Mutating a minibinder against a bacterial NADH dehydrogenase

The target was a bacterial NADH dehydrogenase, possibly a single domain of it, with this sequence: MYPEAAPAYAAQPESGPKKLSMIVFSGDMDKVMAAFIIATGAAATGMDVIMFFTFWGLNAIRTGRPTGKGLFGRMLGVMNRGGIDRIGPSRFNFGGVGRWMFKVMMRQRQVTPLPELRQMAIDLGVKLLPCGMSMDVMEIARADLIPEVTDPVGVATFIEHSQQSQTTLFI

The starting design was a minibinder of 66 residues: DLEIYRELRELVREFARRGERKPALATARELFRRFRRDRERSGGRISREILEIATEVVEVVIRMIQ

Folding the sequences together gives this model.
Amino acid sequence: MYPEAAPAYAAQPESGPKKLSMIVFSGDMDKVMAAFIIATGAAATGMDVIMFFTFWGLNAIRTGRPTGKGLFGRMLGVMNRGGIDRIGPSRFNFGGVGRWMFKVMMRQRQVTPLPELRQMAIDLGVKLLPCGMSMDVMEIARADLIPEVTDPVGVATFIEHSQQSQTTLFI
Amino acid sequence: DLEIYRELRELVREFARRGERKPALATARELFRRFRRDRERSGGRISREILEIATEVVEVVIRMIQ
């Protein structure tokens, strides 16, 4: 424990805005929603908030149609199993019905809170940092991301933010 | 400026209470943009009441869109 060293840091909580930094690794809808809810709540209390999107988390800041079944859905399928050629016949047969039912359920909801939560974070001043290395690995171009994110950054930039933060979360 | 935040909060709450989602969200976004601008201009110094209002509006929006 670093009890006595914490007061020596220049970024004491009471002397300026507290800071929260967050890695968003998961592309799961519920986890991404939780990430934006936490980020917006923190920003509303006056904190400086940054979100660093890595790997599957990058899907949360991609451009695309609001339907959620376009590139996002196809990318998840490809990323999950390494492509169509690697999906076995039994998985296609069984997963085909399951995938169809899942798509129908997602369409019937029609309302996806992710764009609204993301926009609320942007409006509140949350910084959205895409990981450049993850973008290269996943073949995601800057044009594939919403314009509101920063230029891609590396892990070193995130670590600098995390060192200035009173709270760091991994989702 | 505090009066503007109070008025925007009440409009958000009223629209949300009536189930008028689009106007509630639009009003909340106006409040959030003002909040960001005021934070940037003040170097992060925002009155406690404004912080409480912003937090309350965030909670209203989250409940409304869940």
């Amino acid at each position: 424990m670093y009890p006595e060293a914490a007061p020596a840091y220049a970024a004491q909580p009471e002397s300026g805005p507290k800071k929260l930094s967050m890695i968003v690794f998961s592309g799961d809808m519920d986890k991404v929603m939780a990430a934006f809810i936490i980020a917006t709540g923190a920003a509303a209390t006056g904190m400086d908030v940054i979100m660093f999107f890595t790997f599957w988390g990058l899907n949360a800041i991609r451009t695309g149609r609001p339907t959620g079944k376009g590139l996002f859905g196809r990318m998840l399928g490809v990323m999950n199993r390494g492509g169509i050629d690697r999906i076995g016949p039994s998985r296609f047969n069984f997963g085909g019905v399951g995938r169809w039912m899942f798509k129908v359920m997602m369409r019937q909801r029609q309302v996806t809170p992710l764009p609204e939560l993301r926009q609320m974070a942007i409006d509140l001043g949350v910084k959205l940092l895409p990981c450049g290395m993850s973008m290269d690995v996943m073949e995601i171009a800057r044009a594939d991301l919403i314009p509101e994110v920063t230029d891609p950054v590396g892990v070193a930039t995130f670590i600098e933010h995390s060192q200035q933060s009173q709270t760091t979360l991994f989702i | 400026d505090l009066e503007i935040y109070r008025e925007l909060r009440e409009l958000v709450r009223e629209f949300a209470r009536r189930g008028e989602r689009k106007p509630a969200l639009a009003t909340a976004r106006e409040l959030f943009r003002r909040f960001r601008r005021d934070r940037e201009r003040s170097g992060g110094r925002i009155s406690r009441e404004i912080l409480e209002i912003a937090t309350e509006v965030v909670e209203v929006v989250i409940r409304m869109i869940q």

All structures and all statements about binding here came from computation, and none was measured in an experiment.

The binder met the target with its second and third helices. From helix 2, F32 and F35 covered a largely nonpolar surface around target A44, M120 and L124, while R21, R29 and R39 formed salt bridges with target E116, D123 and D48, respectively. From helix 3, L51 and A54 lay against target T45 and A44; binder V58, V61 and I62 gathered around target M120; and I65 reached target P113, E116 and L117. This design was the initial reference, the best so far, on which each candidate was built and against which it was judged.

Candidate 1 changed F to V at position 32 and F to D at position 35, and was expected to be a much weaker binder. The two rings had covered target A44, M120, D123 and L124, and without them the binder could not be placed reliably. Shrinking one side chain and charging the other probably spoiled the nonpolar fit, though their effects were not separated.

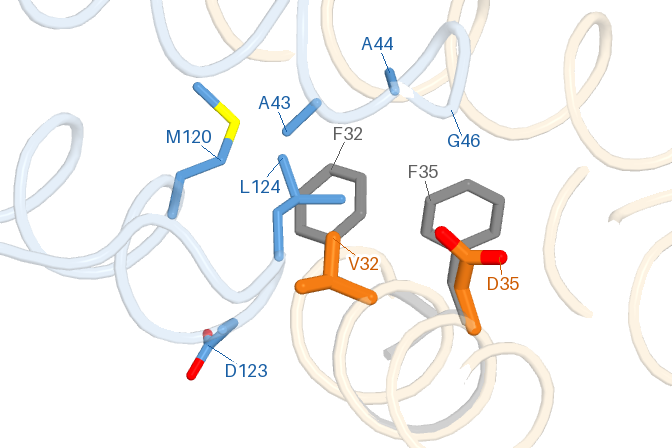
F to V at position 32 and F to D at position 35, laid onto the reference pose near target A44, M120 and L124, with old side chains gray, new ones orange and target residues blue. Only one of the repeated predictions is pictured each time, with dashes for its possible hydrogen bonds; a bond that most other predictions lack is treated as absent in the text.

Candidate 2 combined R to Y at position 21, R to K at position 29 and I to L at position 65. The modelled interaction got much weaker. Y21 lost the salt bridge to target E116, K29 only grazed target Q119 and D123, and L65 kept target P113 and L117 but left E116. Losing both charge pairs was a plausible cause.

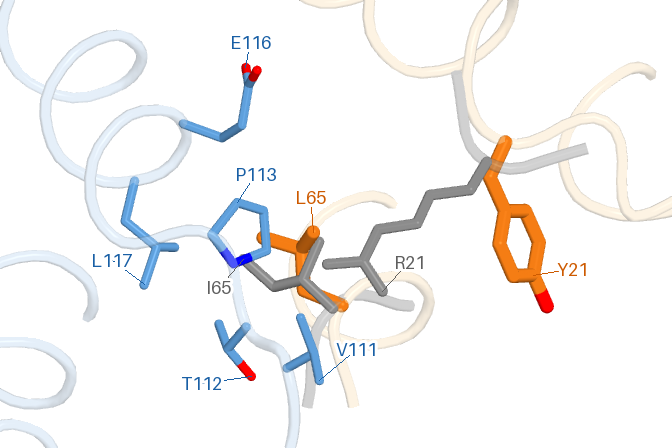
I to L at position 65 and R to Y at position 21, with target P113, E116 and L117.

Candidate 3, with R to V at position 36 and I to W at position 62, was expected to bind far more weakly. R36 had hydrogen bonded to the backbone of target I122, and I62 had rested against target I37 and M120. No dependable binding arrangement emerged, so crowding by the bulky tryptophan remained a guess.

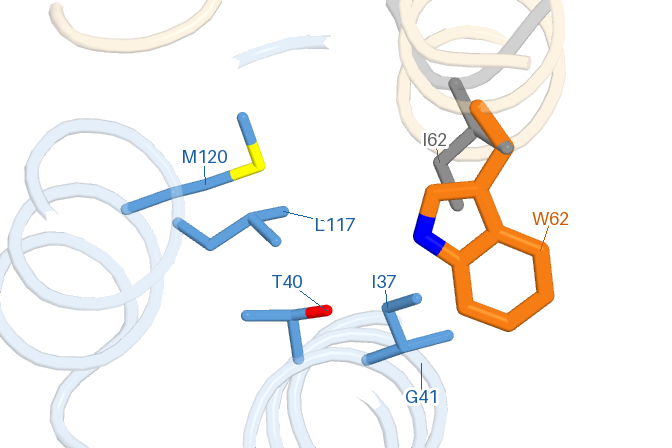
I to W at position 62, beside target I37, T40, L117 and M120.

In candidate 4, R to D at position 33 was expected to hurt. The arginine had lain against target D123, and the aspartate put a second negative charge there, suggesting repulsion. Binder R36 also shifted its hydrogen bond from the backbone of target I122 to that of D123.

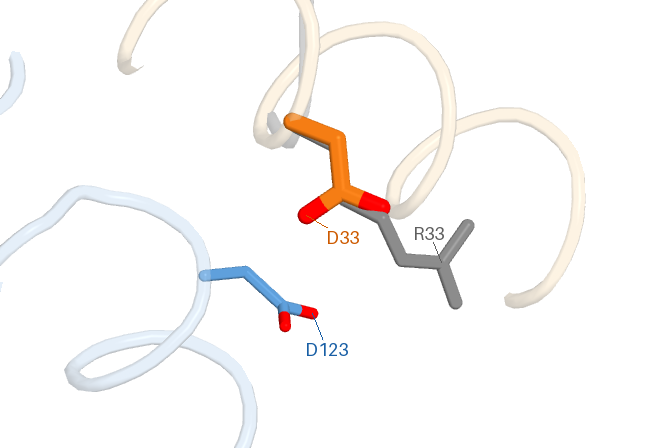
R to D at position 33, next to target D123.

Candidate 5 carried F to Y at position 35, L to R at position 51 and T to A at position 55, and the modelled interaction stayed about the same. Y35 preserved the ring's packing and added hydrogen bonds to the backbone of target A44 and G46. R51 stayed against target T45 and bonded to its backbone, while position 55 remained marginal. The added bonds brought no net gain, perhaps because polar groups must give up water to form them, and the reference was kept.

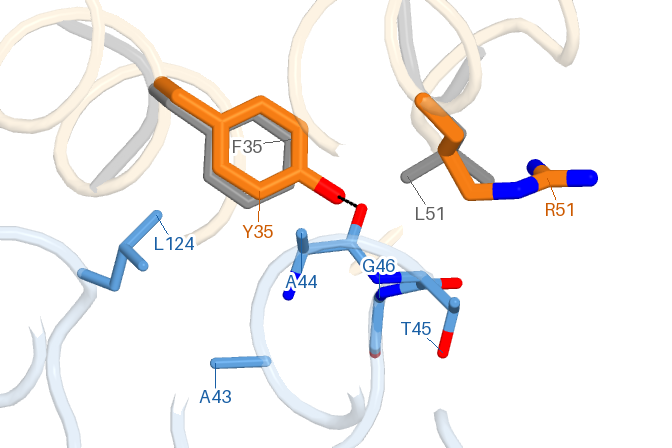
F to Y at position 35 and L to R at position 51, with target A44, T45, G46 and L124.

Candidate 6 changed R to G at position 34 and I to V at position 65, and was expected to be a stronger binder. Position 34 had no lasting contact with the target in either form. The smaller V65 still met target P113 and E116 but no longer L117. These contacts did not explain the gain. Both mutations were carried forward into the new reference.

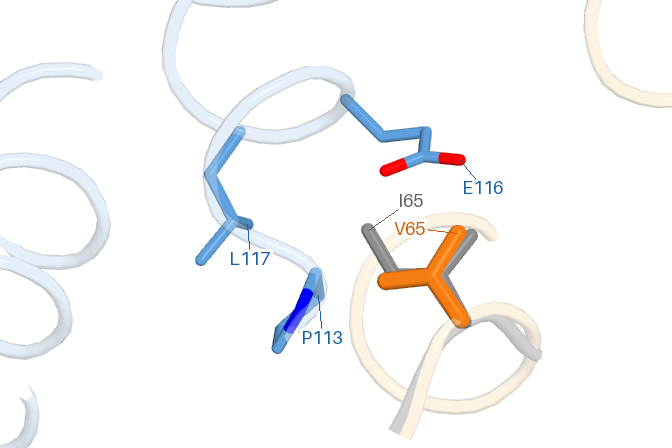
I to V at position 65 near target P113, E116 and L117, with the old binder laid onto the new pose.

Candidate 7 introduced R to N at position 36, R to Y at position 39 and G to E at position 44, which together were expected to hurt badly. R36 had bonded to the backbone of target I122, R39 to target D48 and the backbone of M47 and L124, and binder G44 had just brushed target P17. The variant had no trustworthy placement. Removing positive charge and adding an acid may have suited the region around target D48 poorly.

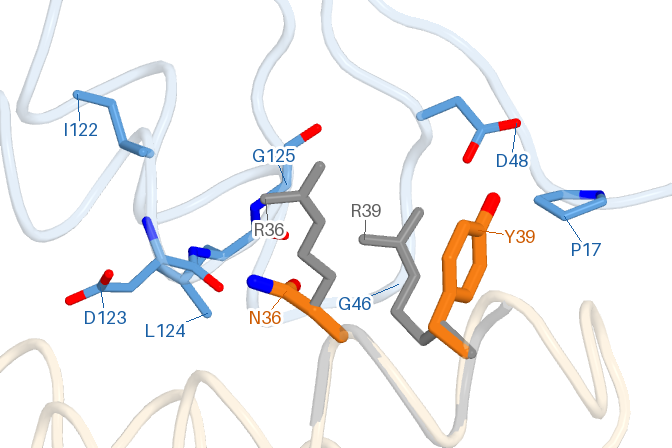
R to Y at position 39 and R to N at position 36, laid onto the reference pose near target D48, I122 and L124.

With F to R at position 32, R to D at position 63 and Q to D at position 66, candidate 8 was expected to be a far weaker binder. Its position on the target was uncertain. Of the replaced residues only F32 had made steady contact, with target M120, D123 and L124, so suspicion fell mainly on exchanging that ring for a charged chain.

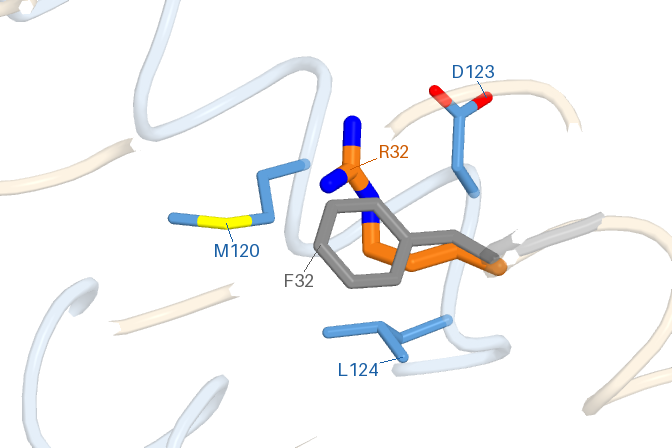
F to R at position 32, laid onto the reference pose beside target M120, D123 and L124.

Candidate 9 joined R to K at position 36, R to M at position 45 and I to Y at position 62, and the modelled interaction got weaker. K36 lay along target D123, L124 and G125 without the arginine's backbone bond to I122, and position 45 stayed out of the interface. I62 met only target I37 in this reference, whereas Y62 also reached target L117 and M120 and hydrogen bonded to T40 and the backbone of I37 and G41. The wider contact did not account for the decline.

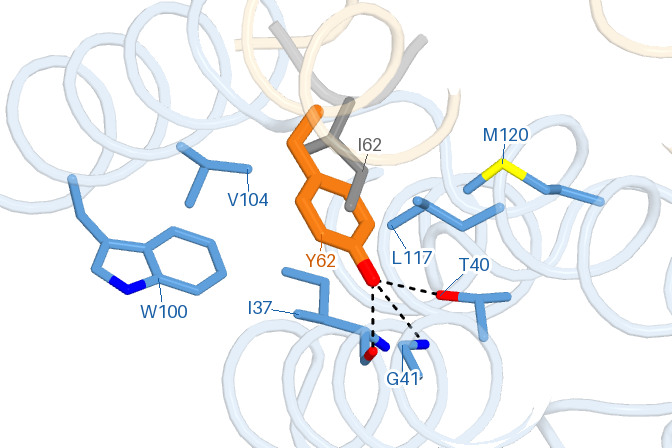
I to Y at position 62, among target I37, T40, G41, L117 and M120.

Candidate 10 had a single mutation, F to L at position 32, and it was expected to hurt greatly. Leucine still touched target M120 and L124 but lost D123. Binder R39 also gave up target D48 and the M47 backbone, bonding to the backbone of A43 instead. Nonpolar character alone seemed insufficient here, and the broad ring may have set how helix 2 was seated.

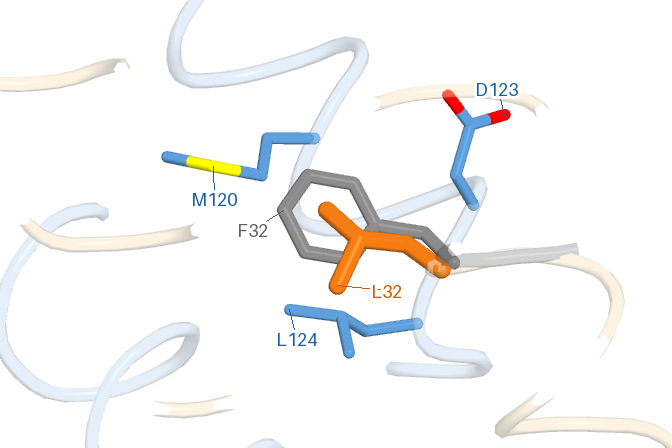
F to L at position 32, with target M120, D123 and L124.

The mutation in candidate 11, R to N at position 29, made the modelled interaction much weaker. Arginine had lain against target Q119 and formed a salt bridge with D123, while the short, neutral asparagine merely rested on D123. This pointed to a need for both reach and positive charge, though lysine, which has both, had not held the salt bridge in candidate 2.

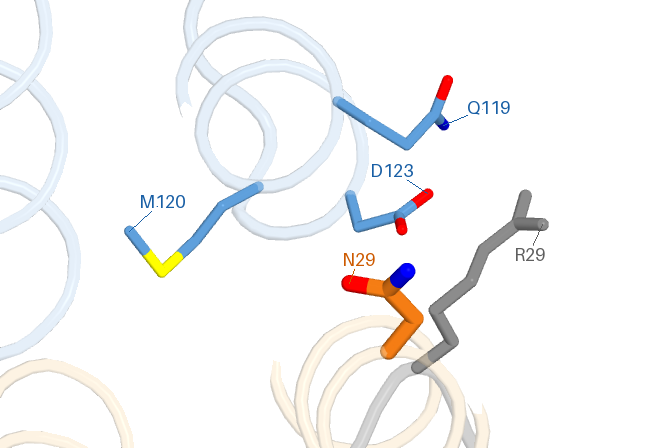
R to N at position 29, near target Q119, M120 and D123.

Candidate 12 changed R to S at position 36 and was expected to bind about as well as the reference, which stayed in place. Serine retained contact with target L124 but lost G125 and the hydrogen bond to the I122 backbone. The arginine's extra contacts apparently added little overall.

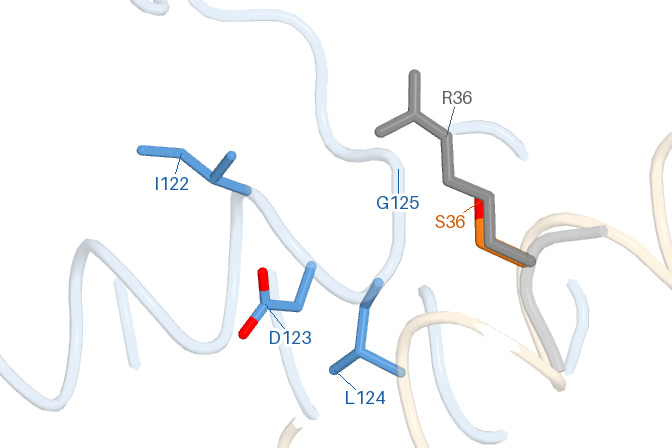
R to S at position 36, with target I122, L124 and G125.

Candidate 13 paired L to H at position 25 with R to Y at position 29, and was expected to be a much weaker binder. L25 had only skimmed target E116, whereas R29 had supplied the salt bridge to target D123. The complex was too uncertain to show new contacts, but the result agreed with the earlier losses on replacing R29.

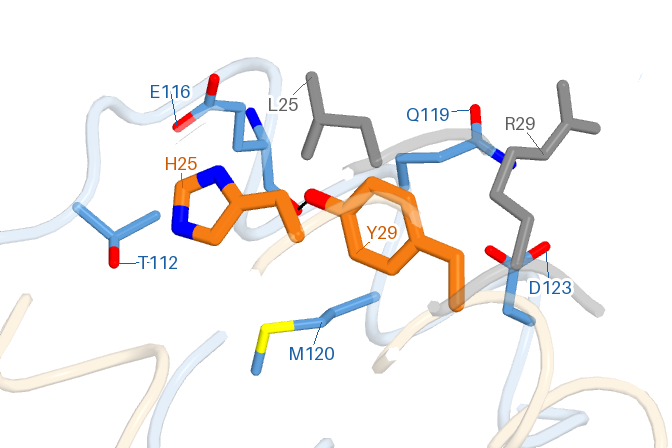
R to Y at position 29 and L to H at position 25, near target E116, Q119 and D123.

In candidate 14, I to Y at position 62 appeared alone, and the modelled interaction got weaker. Tyrosine again extended beyond target I37 to L117 and M120, with the same hydrogen bonds to T40 and the I37 and G41 backbone. This mutation could therefore have accounted for candidate 9. Fitting a large ring and its hydroxyl into that space may have cost more than the contacts returned.

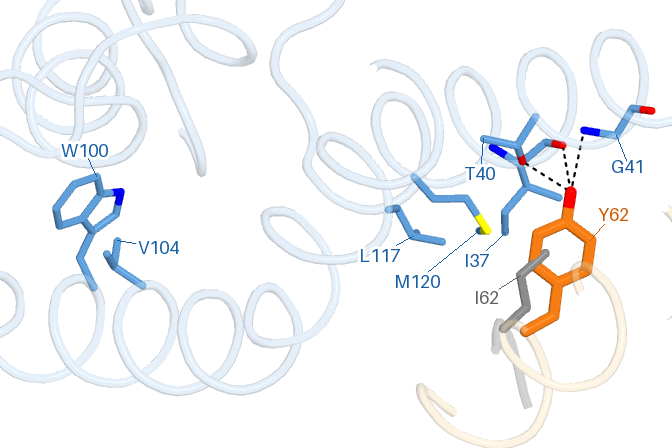
I to Y at position 62, with target I37, T40, G41, L117 and M120.

Candidate 15 changed Q to L at position 66, which was expected to help. Glutamine at the binder's C terminus had found no stable partner, but leucine settled against target P113. A nonpolar side chain on the proline ring plausibly extended the hydrophobic interface. This candidate became the reference.

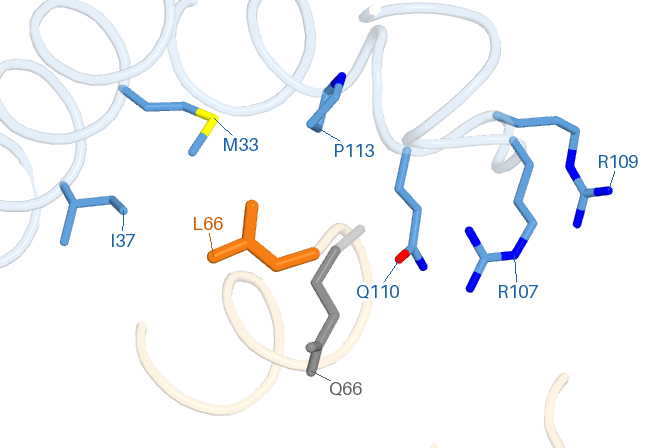
Q to L at position 66, near target M33, I37 and P113.

With R to T at position 39, candidate 16 was expected to be a weaker binder. Arginine had touched target G46, hydrogen bonded to the backbone of M47 and L124, and paired with D48. Threonine kept none of these contacts, probably because it was too short to span the gap.

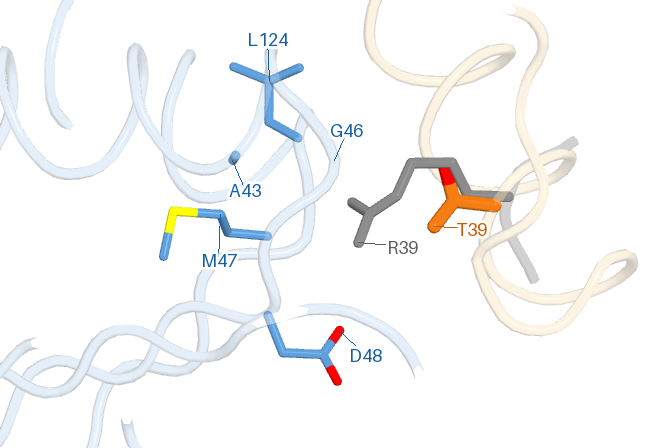
R to T at position 39, with target G46, M47, D48 and L124.

Candidate 17, R to A at position 36, left the modelled interaction essentially unchanged and was not adopted. Like serine, alanine kept only target L124. In this reference the arginine had also sat near the positive target K127, so relief from repulsion may have offset the lost backbone bond to target I122.

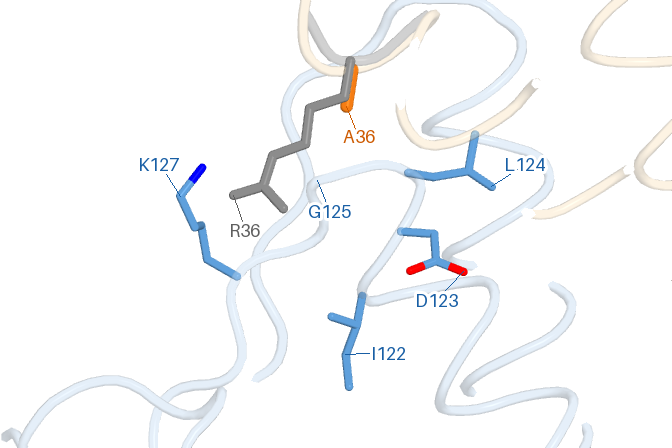
R to A at position 36, beside target I122, L124 and K127.

In candidate 18, L to P at position 66 was expected to hurt severely. Proline lost the contact with target P113, and binder V65 came away from target P113 and E116. Binder V58 moved from target M120 to A44, while binder L25 and V61 picked up target E116 and T112, respectively. The spread of changes suggested that proline disturbed the end of helix 3 and altered its seating.

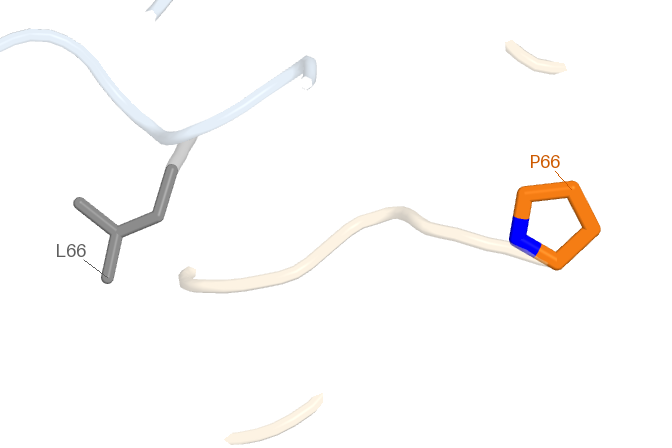
L to P at position 66, with the old binder laid onto the new pose and no target residue close enough to draw.

Candidate 19 combined R to A at position 36, R to H at position 39 and L to R at position 51, and the modelled interaction got stronger. A36 kept target L124 without placing a charge near K127. H39 lay against target P17 and G46 and held D48 through a hydrogen bond in place of the salt bridge. R51 added a hydrogen bond to the backbone of target T45. A36 had made little difference alone, as had the earlier set containing R51, so H39 or the combination may have mattered, but no candidate isolated the cause. All three mutations were kept.

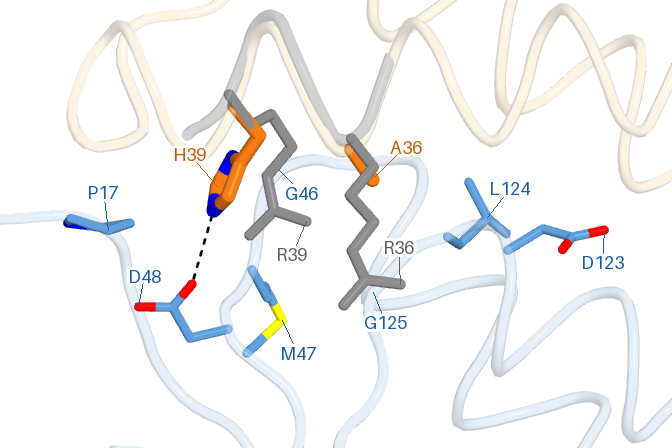
R to H at position 39 and R to A at position 36, with target P17, G46, D48 and L124.

Candidate 19 was the best design overall and was expected to be a far stronger binder than the start. It carried G34, A36, H39, R51, V65 and L66, and its interface was predicted with confidence.

Its sequence was: DLEIYRELRELVREFARRGERKPALATARELFRGFARDHERSGGRISREIREIATEVVEVVIRMVL

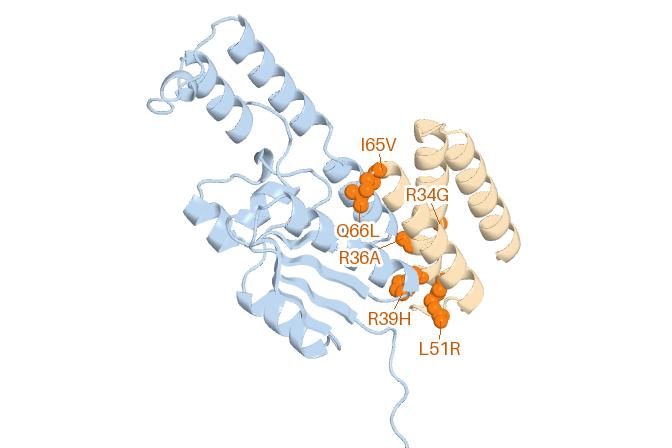
The final complex, with the target pale blue, the binder pale orange and the side chains that differ from the start as orange spheres.

The predictions favored a nonpolar core over target A44, M120 and L124. Binder position 32 did best as phenylalanine, with even leucine a poor substitute, and position 35 appeared to suit an aromatic ring. Along helix 3, the best design used compact nonpolar residues at 54, 58, 61, 62 and 65, although 54, 58 and 61 were never varied. Leucine at 66 extended that surface onto target P113.

Around the core, the predictions favored partners for the target's acids: above all binder R29 for target D123, with binder R33 alongside, and probably binder R21 for target E116. Position 39 called for a side chain able to bond to target D48, as arginine and histidine did. Position 36 tolerated small residues, and position 51 accommodated arginine against target T45. The changes to avoid were an acid beside target D123, a short side chain at 29 or 39, a large aromatic at 62 and proline at 66. Extra hydrogen bonds alone were no reliable guide to stronger predicted binding.